# Mutating an antibody Fv against a Morganellaceae fimbrial protein

Target, a fimbrial protein from Morganellaceae (possibly one domain of it): MRLTFTGTADSTDITSLYKNNGTATNIAIQLQSGDGATPLGNSKVLTIPTNGQPLVSIPLRTRAFSSLGNGTSGTLSANITATITYL

Starting Fv, with its heavy (H:) and light (L:) chains each numbered sequentially: VH: EVQLQQSGAELVRPGASVKLSCTASGFTIIYYDIHWVKQRPEQGLEWIGRIDPYDGDTEYDPSFQGKATITADTSSNTAYLELSSLTSEDTAVYYCTRMNPLVENEPDYWGQGTSVTVSS VL: DIQMTQSPASLSASVGETVTITCRASGNIDFYLAWYQQKQGKSPQLLVYNAKYLADGVPSRFSGSGSGTQYSLKINSLQPEDFGSYYCQHYGFDSLPTFGGGTKLEVK

This is the structural model for those sequences.
Amino acid sequence: MRLTFTGTADSTDITSLYKNNGTATNIAIQLQSGDGATPLGNSKVLTIPTNGQPLVSIPLRTRAFSSLGNGTSGTLSANITATITYL
Amino acid sequence: EVQLQQSGAELVRPGASVKLSCTASGFTIIYYDIHWVKQRPEQGLEWIGRIDPYDGDTEYDPSFQGKATITADTSSNTAYLELSSLTSEDTAVYYCTRMNPLVENEPDYWGQGTSVTVSS
Amino acid sequence: DIQMTQSPASLSASVGETVTITCRASGNIDFYLAWYQQKQGKSPQLLVYNAKYLADGVPSRFSGSGSGTQYSLKINSLQPEDFGSYYCQHYGFDSLPTFGGGTKLEVK
Repeated sequence: MRLTFTGTADSTDITSLYKNNGTATNIAIQLQSGDGATPLGNSKVLTIPTNGQPLVSIPLRTRAFSSLGNGTSGTLSANITATITYL
Repeated sequence: EVQLQQSGAELVRPGASVKLSCTASGFTIIYYDIHWVKQRPEQGLEWIGRIDPYDGDTEYDPSFQGKATITADTSSNTAYLELSSLTSEDTAVYYCTRMNPLVENEPDYWGQGTSVTVSS
Repeated sequence: DIQMTQSPASLSASVGETVTITCRASGNIDFYLAWYQQKQGKSPQLLVYNAKYLADGVPSRFSGSGSGTQYSLKINSLQPEDFGSYYCQHYGFDSLPTFGGGTKLEVK
């Protein structure tokens, strides 16, 4: 099973960050694998081995990310689509 | 092009400390974990630990607790491995790597390795 | 707390032979296993991820298989460039990366 993640990339790093559509400035949103080890930016594909199990749990986490350290207070919002593909 | 360039070979005395460097080019390390791997002469690979350079969070194999300290300097795009109280068991090649085996379209990147020789 | 046991530790073979290297995990790892190749004096390179998928550029003579606690790397029709060391690695969500002990593949 494959999960392909898509969303609007943030210009500070288009490979790991999604743009914040909320009111906070200088803040981006990073989606990660559940262990926090792997960023899942726009176009990234997470491969999940399936064992014929009817239910598969896929832990994910997110964080607010300020590359320059000057993030402002405000709201955070991003739309990220996970497309599931079986091969 | 993504590269991890490691510092040069070290010849050190037992009981000393050494600090190895790993400088990234082609990507900015604050977005990715950097891992360190040990390989003793004619032996296998051992995972030492990792760092998230954005917040400095680290994780170590229990066998390297107290031996290894991993740090990062985002302004120089460099990760570091410090080894303390060196013994002959610390004689090895040390690799830094950006490994992402869960992500299909993101290849692994490995540094060239740094040889550390602990000799009396 | 998964431990990986890799066998054999060393293996001699001739060009054109087929070889199989195995890894056994101390518990079920659900296909979260990679295979790495390391040539003499070089850094490791990813061959196989998720037990059976070849990394980009890896020749089709390599294949990974297995399930549960038992996994194998098969090399059909060995080529001169295939001699070196091979390592399995367990990884996954909330798991520390763990390497097998390695297999040194030497020319007979």

Nothing here is measured in a lab: all structures are computed, and each effect is judged from the predicted interface.

## The heavy-chain loops and the target's charged residues

What does H:Glu104Ser + H:Glu106Asp do to the starting design? Predicted affinity is essentially unchanged, so the start remains the current lead. In CDR-H3, serine gives up the salt bridge to target Arg2 but keeps the backbone pairing with Val45 and the hydrogen bond to Thr47 (unprefixed residues are the target's). H:Asp106, though shorter, still reaches Lys44. The Arg2 bridge appears dispensable here.

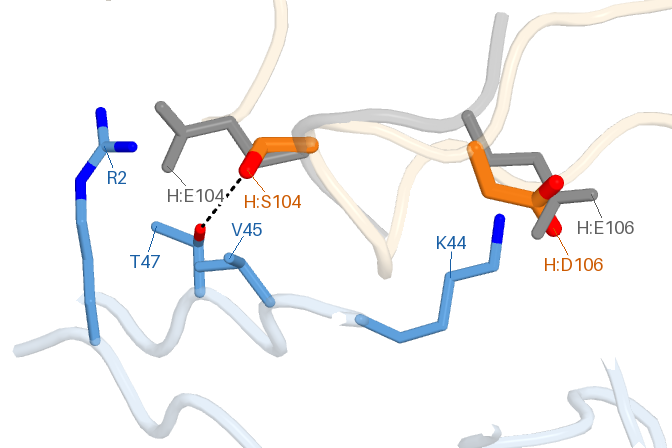
H:Glu104Ser + H:Glu106Asp near Arg2, Lys44, Val45 and Thr47, with old side chains gray, new ones orange and target residues blue. Only one of the repeated predictions is pictured each time, with dashes for its possible hydrogen bonds; some don't hold up in repeat predictions, and the text doesn't count them.

How does H:Asp52Gly + H:Leu102Ile fare? The predicted effect is strongly negative, and the complex cannot be modelled with confidence. Glycine removes the CDR-H2 carboxylate that pairs with Arg63, while H:Leu102 only grazes the Val45–Thr47 strand. The lost charge is the likelier cause, though this step cannot separate the two.

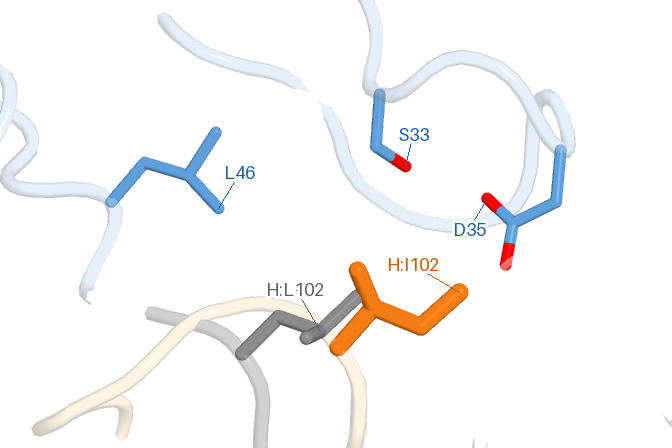
H:Leu102Ile near Ser33, Asp35 and Leu46, overlaid on the earlier design's pose.

And with H:Ile30Met + H:Asp52Gly? Predicted affinity again decreases sharply, with no reliable binding mode. H:Ile30 rests against Phe65 and Ser67, and methionine keeps its hydrophobic character. Both steps remove H:Asp52, which strengthens the suspicion that its salt bridge to Arg63 anchors the interface.

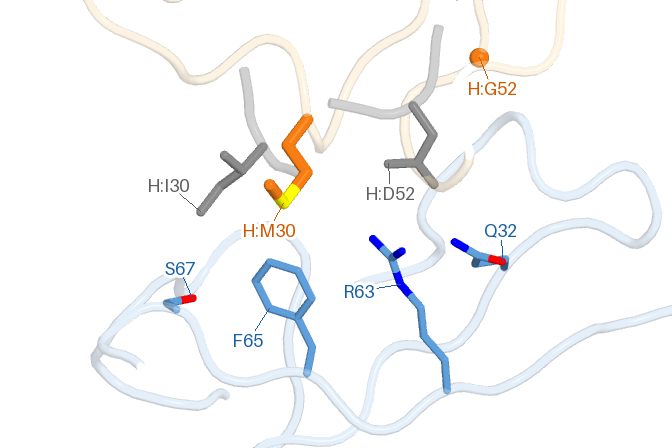
H:Ile30Met + H:Asp52Gly beside Gln32, Arg63, Phe65 and Ser67.

## The Asp13–Phe65 patch and the light-chain loops

What follows from H:Tyr31Arg + L:Phe31Trp? The predicted effect is neutral, and the lead stands. In CDR-H1, arginine gains a salt bridge to Asp13 and still touches Phe65, but loses tyrosine's Leu17 contact and its hydrogen bonds to Thr12, Gln30 and Ser67. Gains and losses may cancel. In CDR-L1, tryptophan covers Pro49 and Asn51 as phenylalanine does.

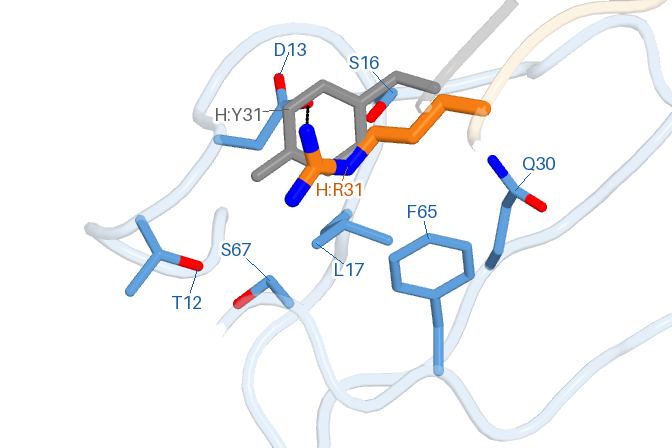
H:Tyr31Arg among Thr12, Asp13, Leu17, Gln30, Phe65 and Ser67.

Which way does H:Tyr31Leu + L:Asp94Tyr move the prediction? Predicted affinity increases, and this becomes the current lead. Leucine fits against Asp13, Leu17, Gln30 and Phe65 and keeps the backbone hydrogen bond to Gln30, suggesting that this partly hydrophobic patch can do without tyrosine's hydroxyl. In CDR-L3, an aspartate that brushes the like-charged Asp35 becomes a ring lying on Pro59. H:Asp52 also picks up Arg61. Either mutation could account for the gain.

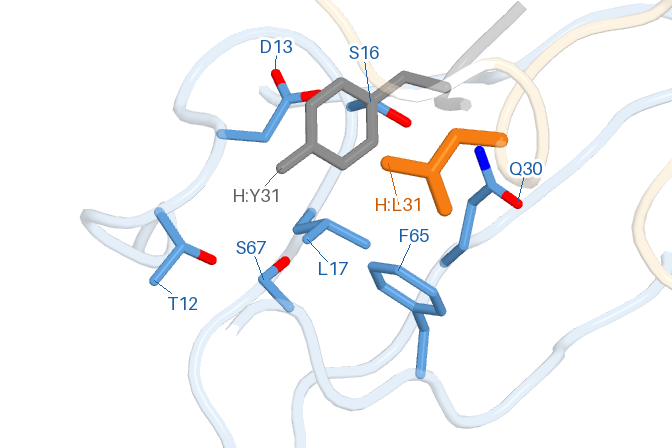
H:Tyr31Leu with Asp13, Leu17, Gln30 and Phe65 nearby.

What happens with H:Ile30Thr + H:Asp33His? Predicted affinity holds about level, and neither mutation is kept. H:Thr30 trades contact with Phe65 for a backbone hydrogen bond to Arg63, and H:His33 sits on Ala37 just as aspartate does. The result looks like an even exchange.

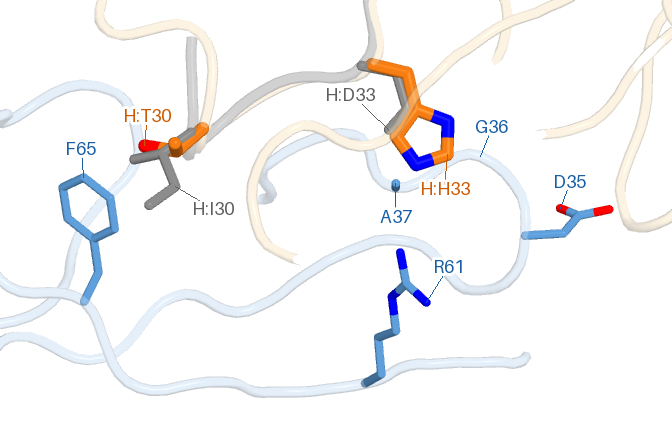
H:Ile30Thr + H:Asp33His near Gly36, Ala37, Arg61 and Phe65.

How does H:Leu31Gln + H:Tyr54Asp compare with the lead? Its predicted effect is negative. Polar glutamine still touches Phe65 but leaves Asp13, Leu17 and Gln30, its backbone now bonding to Gln32. H:Asp54 forms a salt bridge to Arg63, yet H:Asp52 loses its own, and the ring that lay against that arginine is gone. The new acid seems merely to replace an existing charge pair, at a cost in packing.

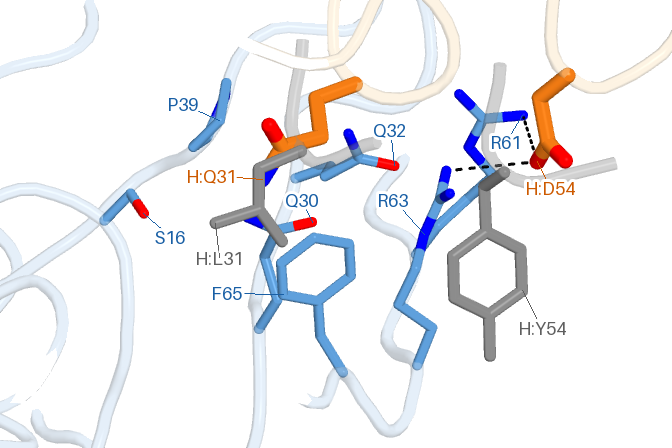
H:Leu31Gln + H:Tyr54Asp around Gln30, Gln32, Arg63 and Phe65.

What about H:Tyr54Gln + L:Tyr94Ile? Predicted affinity decreases steeply, and the model finds no dependable placement. Both mutations remove a tyrosine: H:Tyr54 lies along Arg63 and hydrogen-bonds to the Ala64 backbone, while L:Tyr94 rests on Pro59. The smaller side chains may be unable to stand in for those flat rings.

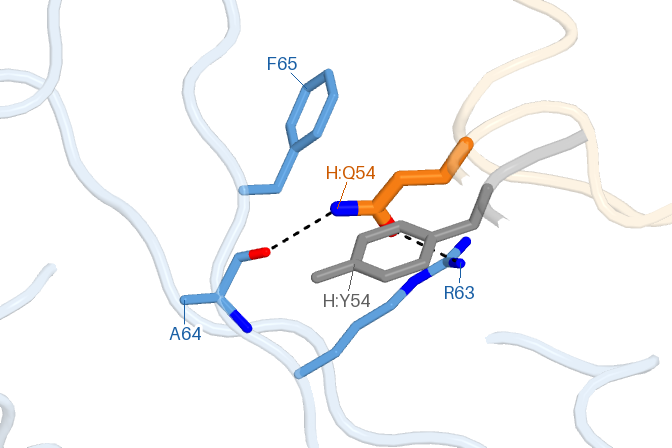
H:Tyr54Gln next to Arg63, Ala64 and Phe65.

What is the effect of L:Asp30Asn + L:Asn50Arg? It is predicted to be strongly negative, leaving the pose uncertain. L:Asp30 touches Pro49 and hydrogen-bonds to Asn51, which asparagine could in principle also do. L:Asn50, in CDR-L2, only skims Thr47, so a long, charged arginine may crowd that strand, but the existing contacts do not settle the cause.

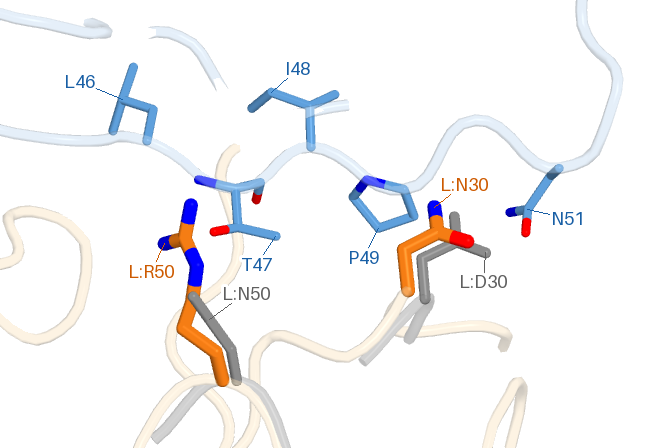
L:Asp30Asn + L:Asn50Arg near Thr47, Pro49 and Asn51, overlaid on the earlier design's pose.

Where does H:Leu31Trp + L:Tyr53Ile leave predicted affinity? It decreases greatly, and no trustworthy complex emerges. Tryptophan may be too broad for leucine's place between Leu17, Gln30 and Phe65, although tyrosine and arginine both fit there earlier. L:Tyr53 has only a marginal contact with Leu87, but its loss cannot be ruled out as the cause.

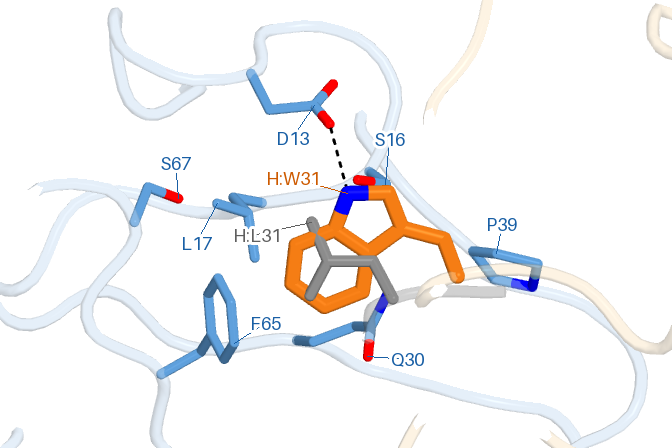
H:Leu31Trp among Asp13, Leu17, Gln30 and Phe65.

How does the model respond to H:Tyr54Glu + L:Asn50His? The predicted effect is heavily negative, again without a credible pose. Glutamate could complement Arg63 in charge but lacks tyrosine's flat packing surface, and histidine adds bulk beside Thr47. Both positions have appeared in other steps with decreased predicted affinity, so either may be responsible.

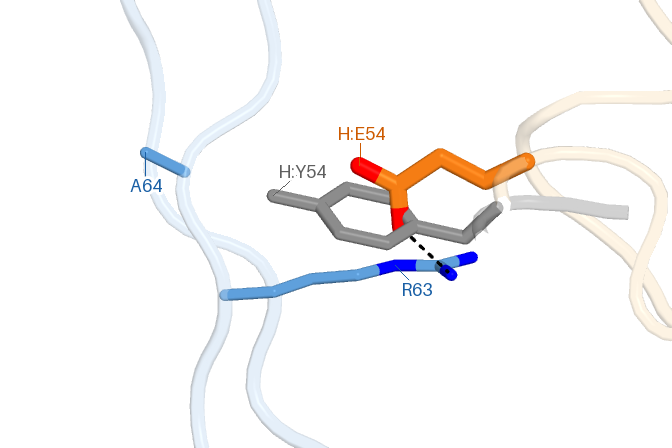
H:Tyr54Glu beside Arg63 and Ala64.

## CDR-H1 between the target's Gly36 loop and Phe65

What comes of H:Asp33His + L:Phe31Ile? The predicted effect is positive, and both mutations enter the current lead. Histidine now hydrogen-bonds to the Gly36 backbone and lies against Gly36 and Ala37, while L:Ile31 touches Thr47 instead of Pro49. L:Tyr94 shifts from Pro59 to Gly34 and Asp35, and H:Tyr32 gains a hydrogen bond to Asp13. Since H:Asp33His was earlier part of a neutral pair, any benefit from it seems to depend on context.

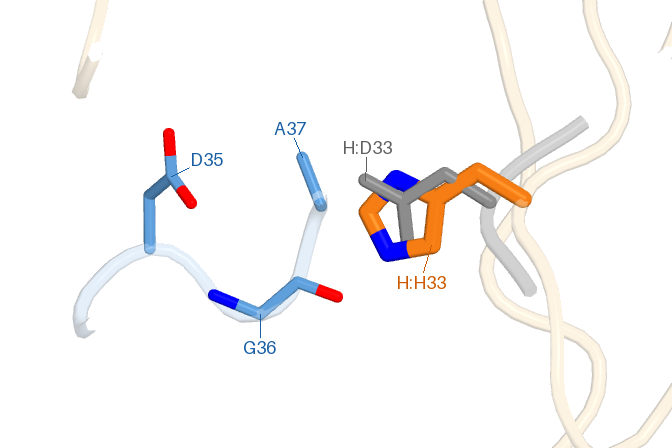
H:Asp33His at Asp35, Gly36 and Ala37.

What does H:Thr28Asn + H:Ile30Thr change? Predicted affinity increases, making this the current lead. H:Thr30 again bonds to Arg63 through its backbone, but this time it also keeps contact with Phe65, while H:Asn28 largely withdraws from that ring. Having both interactions at H:Thr30 may explain the difference from its earlier, neutral showing.

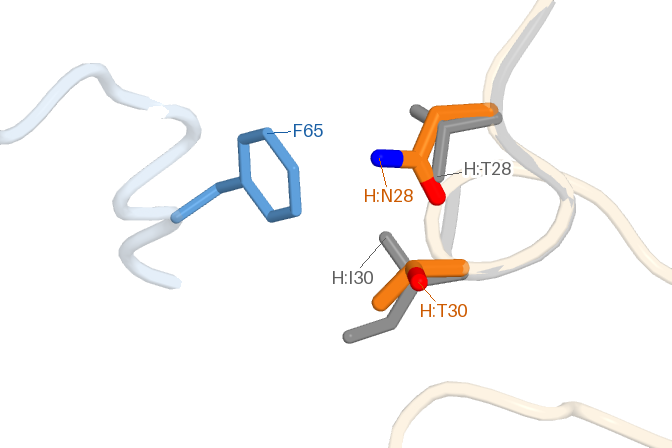
H:Thr28Asn + H:Ile30Thr alongside Phe65.

How does H:Asn28Tyr + H:His33Asn turn out? The predicted effect is positive, and the pair is carried forward. Where asparagine hardly reaches Phe65, H:Tyr28 spreads across Thr12, Phe65 and Ser67. H:Asn33 preserves the Gly36 hydrogen bond and the Ala37 contact with a smaller side chain, and H:Asn100 gains a bond to the Pro39 backbone. The added aromatic surface is a plausible contributor, though it is not tested alone.

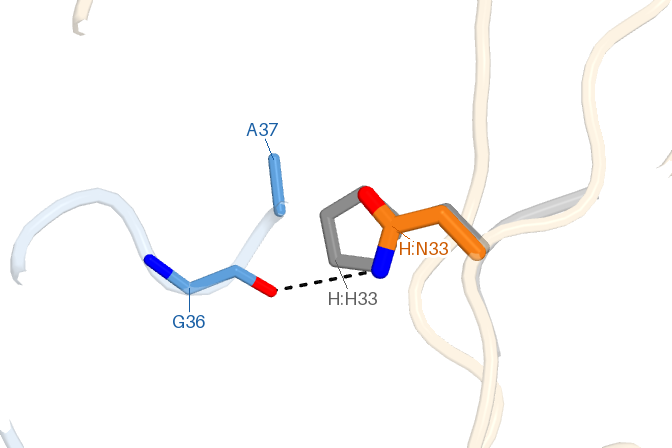
H:His33Asn next to Gly36 and Ala37.

What is predicted for H:Tyr54Met + L:Tyr32Arg? Affinity is predicted to decrease. Methionine touches Arg63 and Phe65 but loses the hydrogen bond to the Ala64 backbone. L:Arg32 stays on Pro49 but loses the bond to the Thr47 backbone, and L:Ile31 also leaves Thr47. Packing alone apparently does not replace what these tyrosines supply.

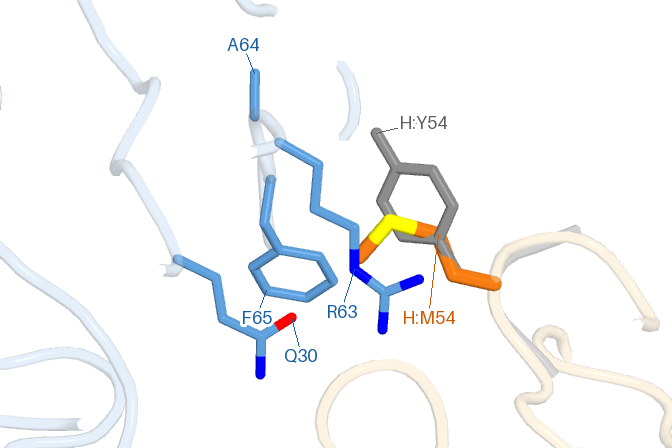
H:Tyr54Met near Gln30, Arg63, Ala64 and Phe65.

What results from H:Thr30Ile + H:Asn33Pro? The predicted effect is negative. Isoleucine keeps the Phe65 contact but not the backbone bond to Arg63. Proline lies against Ala37 and Pro39, yet has no hydrogen-bond donor to offer Gly36. Again the packing survives while hydrogen bonds disappear, which may explain the decline.

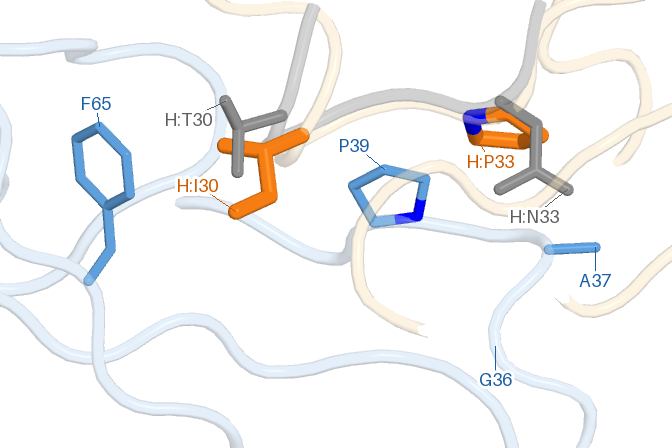
H:Thr30Ile + H:Asn33Pro with Gly36, Ala37, Pro39 and Phe65.

How about H:Leu31Glu + L:Tyr53Leu? Predicted affinity decreases by a wide margin. Glutamate puts a negative charge close to Asp13 and drops the Leu17 contact, while H:Tyr28 pulls away from Thr12 and Phe65 and H:Tyr32 loses its bond to Asp13. Repulsion is a likely cause, especially as arginine was tolerated here. However, L:Leu53 also forfeits the hydrogen bond that tyrosine now makes to Arg2.

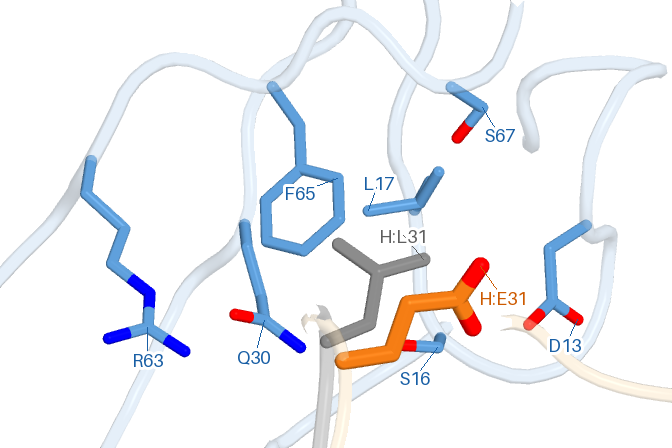
H:Leu31Glu among Asp13, Leu17, Gln30 and Phe65.

What does H:Thr30Tyr + H:Leu31Val do? Its predicted effect is negative, so the lead stays. H:Tyr30 reaches Phe65 and Ser67, but H:Tyr28 loses those same residues, and the backbone bond to Arg63 disappears. The two rings seem to compete for one surface. Shorter H:Val31 keeps most of leucine's partners and adds Ser16, but no longer packs against Gln30.

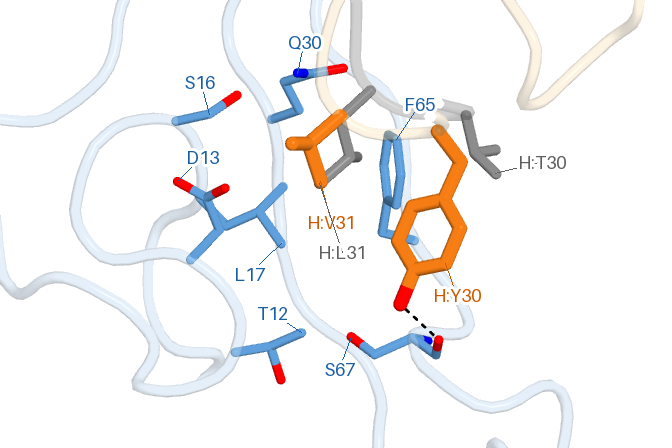
H:Thr30Tyr + H:Leu31Val near Ser16, Gln30, Phe65 and Ser67.

## The whole interface

The best design differs from the start by H:Thr28Tyr + H:Ile30Thr + H:Tyr31Leu + H:Asp33Asn + L:Phe31Ile + L:Asp94Tyr. Its predicted affinity is far higher, and its interface is modelled with confidence.

Its sequence: VH: EVQLQQSGAELVRPGASVKLSCTASGFYITLYNIHWVKQRPEQGLEWIGRIDPYDGDTEYDPSFQGKATITADTSSNTAYLELSSLTSEDTAVYYCTRMNPLVENEPDYWGQGTSVTVSS VL: DIQMTQSPASLSASVGETVTITCRASGNIDIYLAWYQQKQGKSPQLLVYNAKYLADGVPSRFSGSGSGTQYSLKINSLQPEDFGSYYCQHYGFYSLPTFGGGTKLEVK

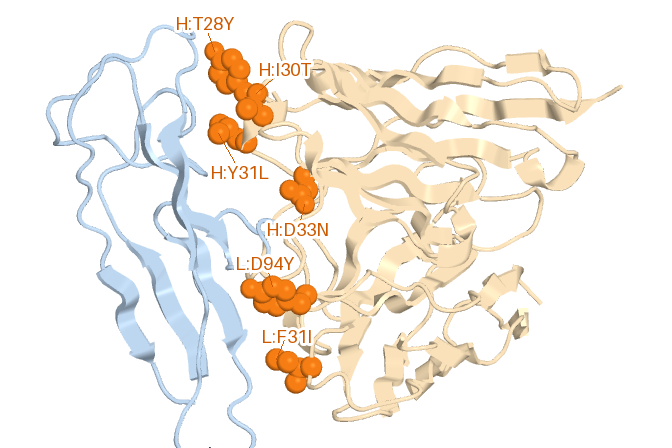
The final complex, with the target pale blue, the binder pale orange and side chains that differ from the start as orange spheres.

Because mutations come in pairs, preferences at single positions are inferences. Around Phe65, the predictions favor an aromatic H:Tyr28, a small H:Thr30 whose backbone bonds to Arg63, and a medium hydrophobic H:Leu31 against Leu17 and Gln30, with H:Tyr32 bonding to Asp13 and Thr15. At Arg63 they favor an acid and a ring together, H:Asp52 and H:Tyr54. The Gly34–Ala37 loop suits side chains that can hydrogen-bond to its backbone, such as H:Asn33 and L:Tyr94.

Along the Lys44–Ile48 strand, the favored designs keep the H:Glu104 backbone paired with Val45, an acid such as H:Glu106 facing Lys44, and L:Phe93 on Leu46 and Ile48. L:Ile31 and L:Tyr32 meet Thr47, and L:Tyr53 bonds to Arg2.

The predictions argue against removing H:Asp52, replacing H:Tyr54 or L:Tyr53, enlarging L:Asn50, putting glutamate, glutamine or tryptophan in place of H:Leu31, or crowding H:Tyr28 with a neighbouring ring. Overall, they favor close packing that also preserves hydrogen bonds to the target's backbone.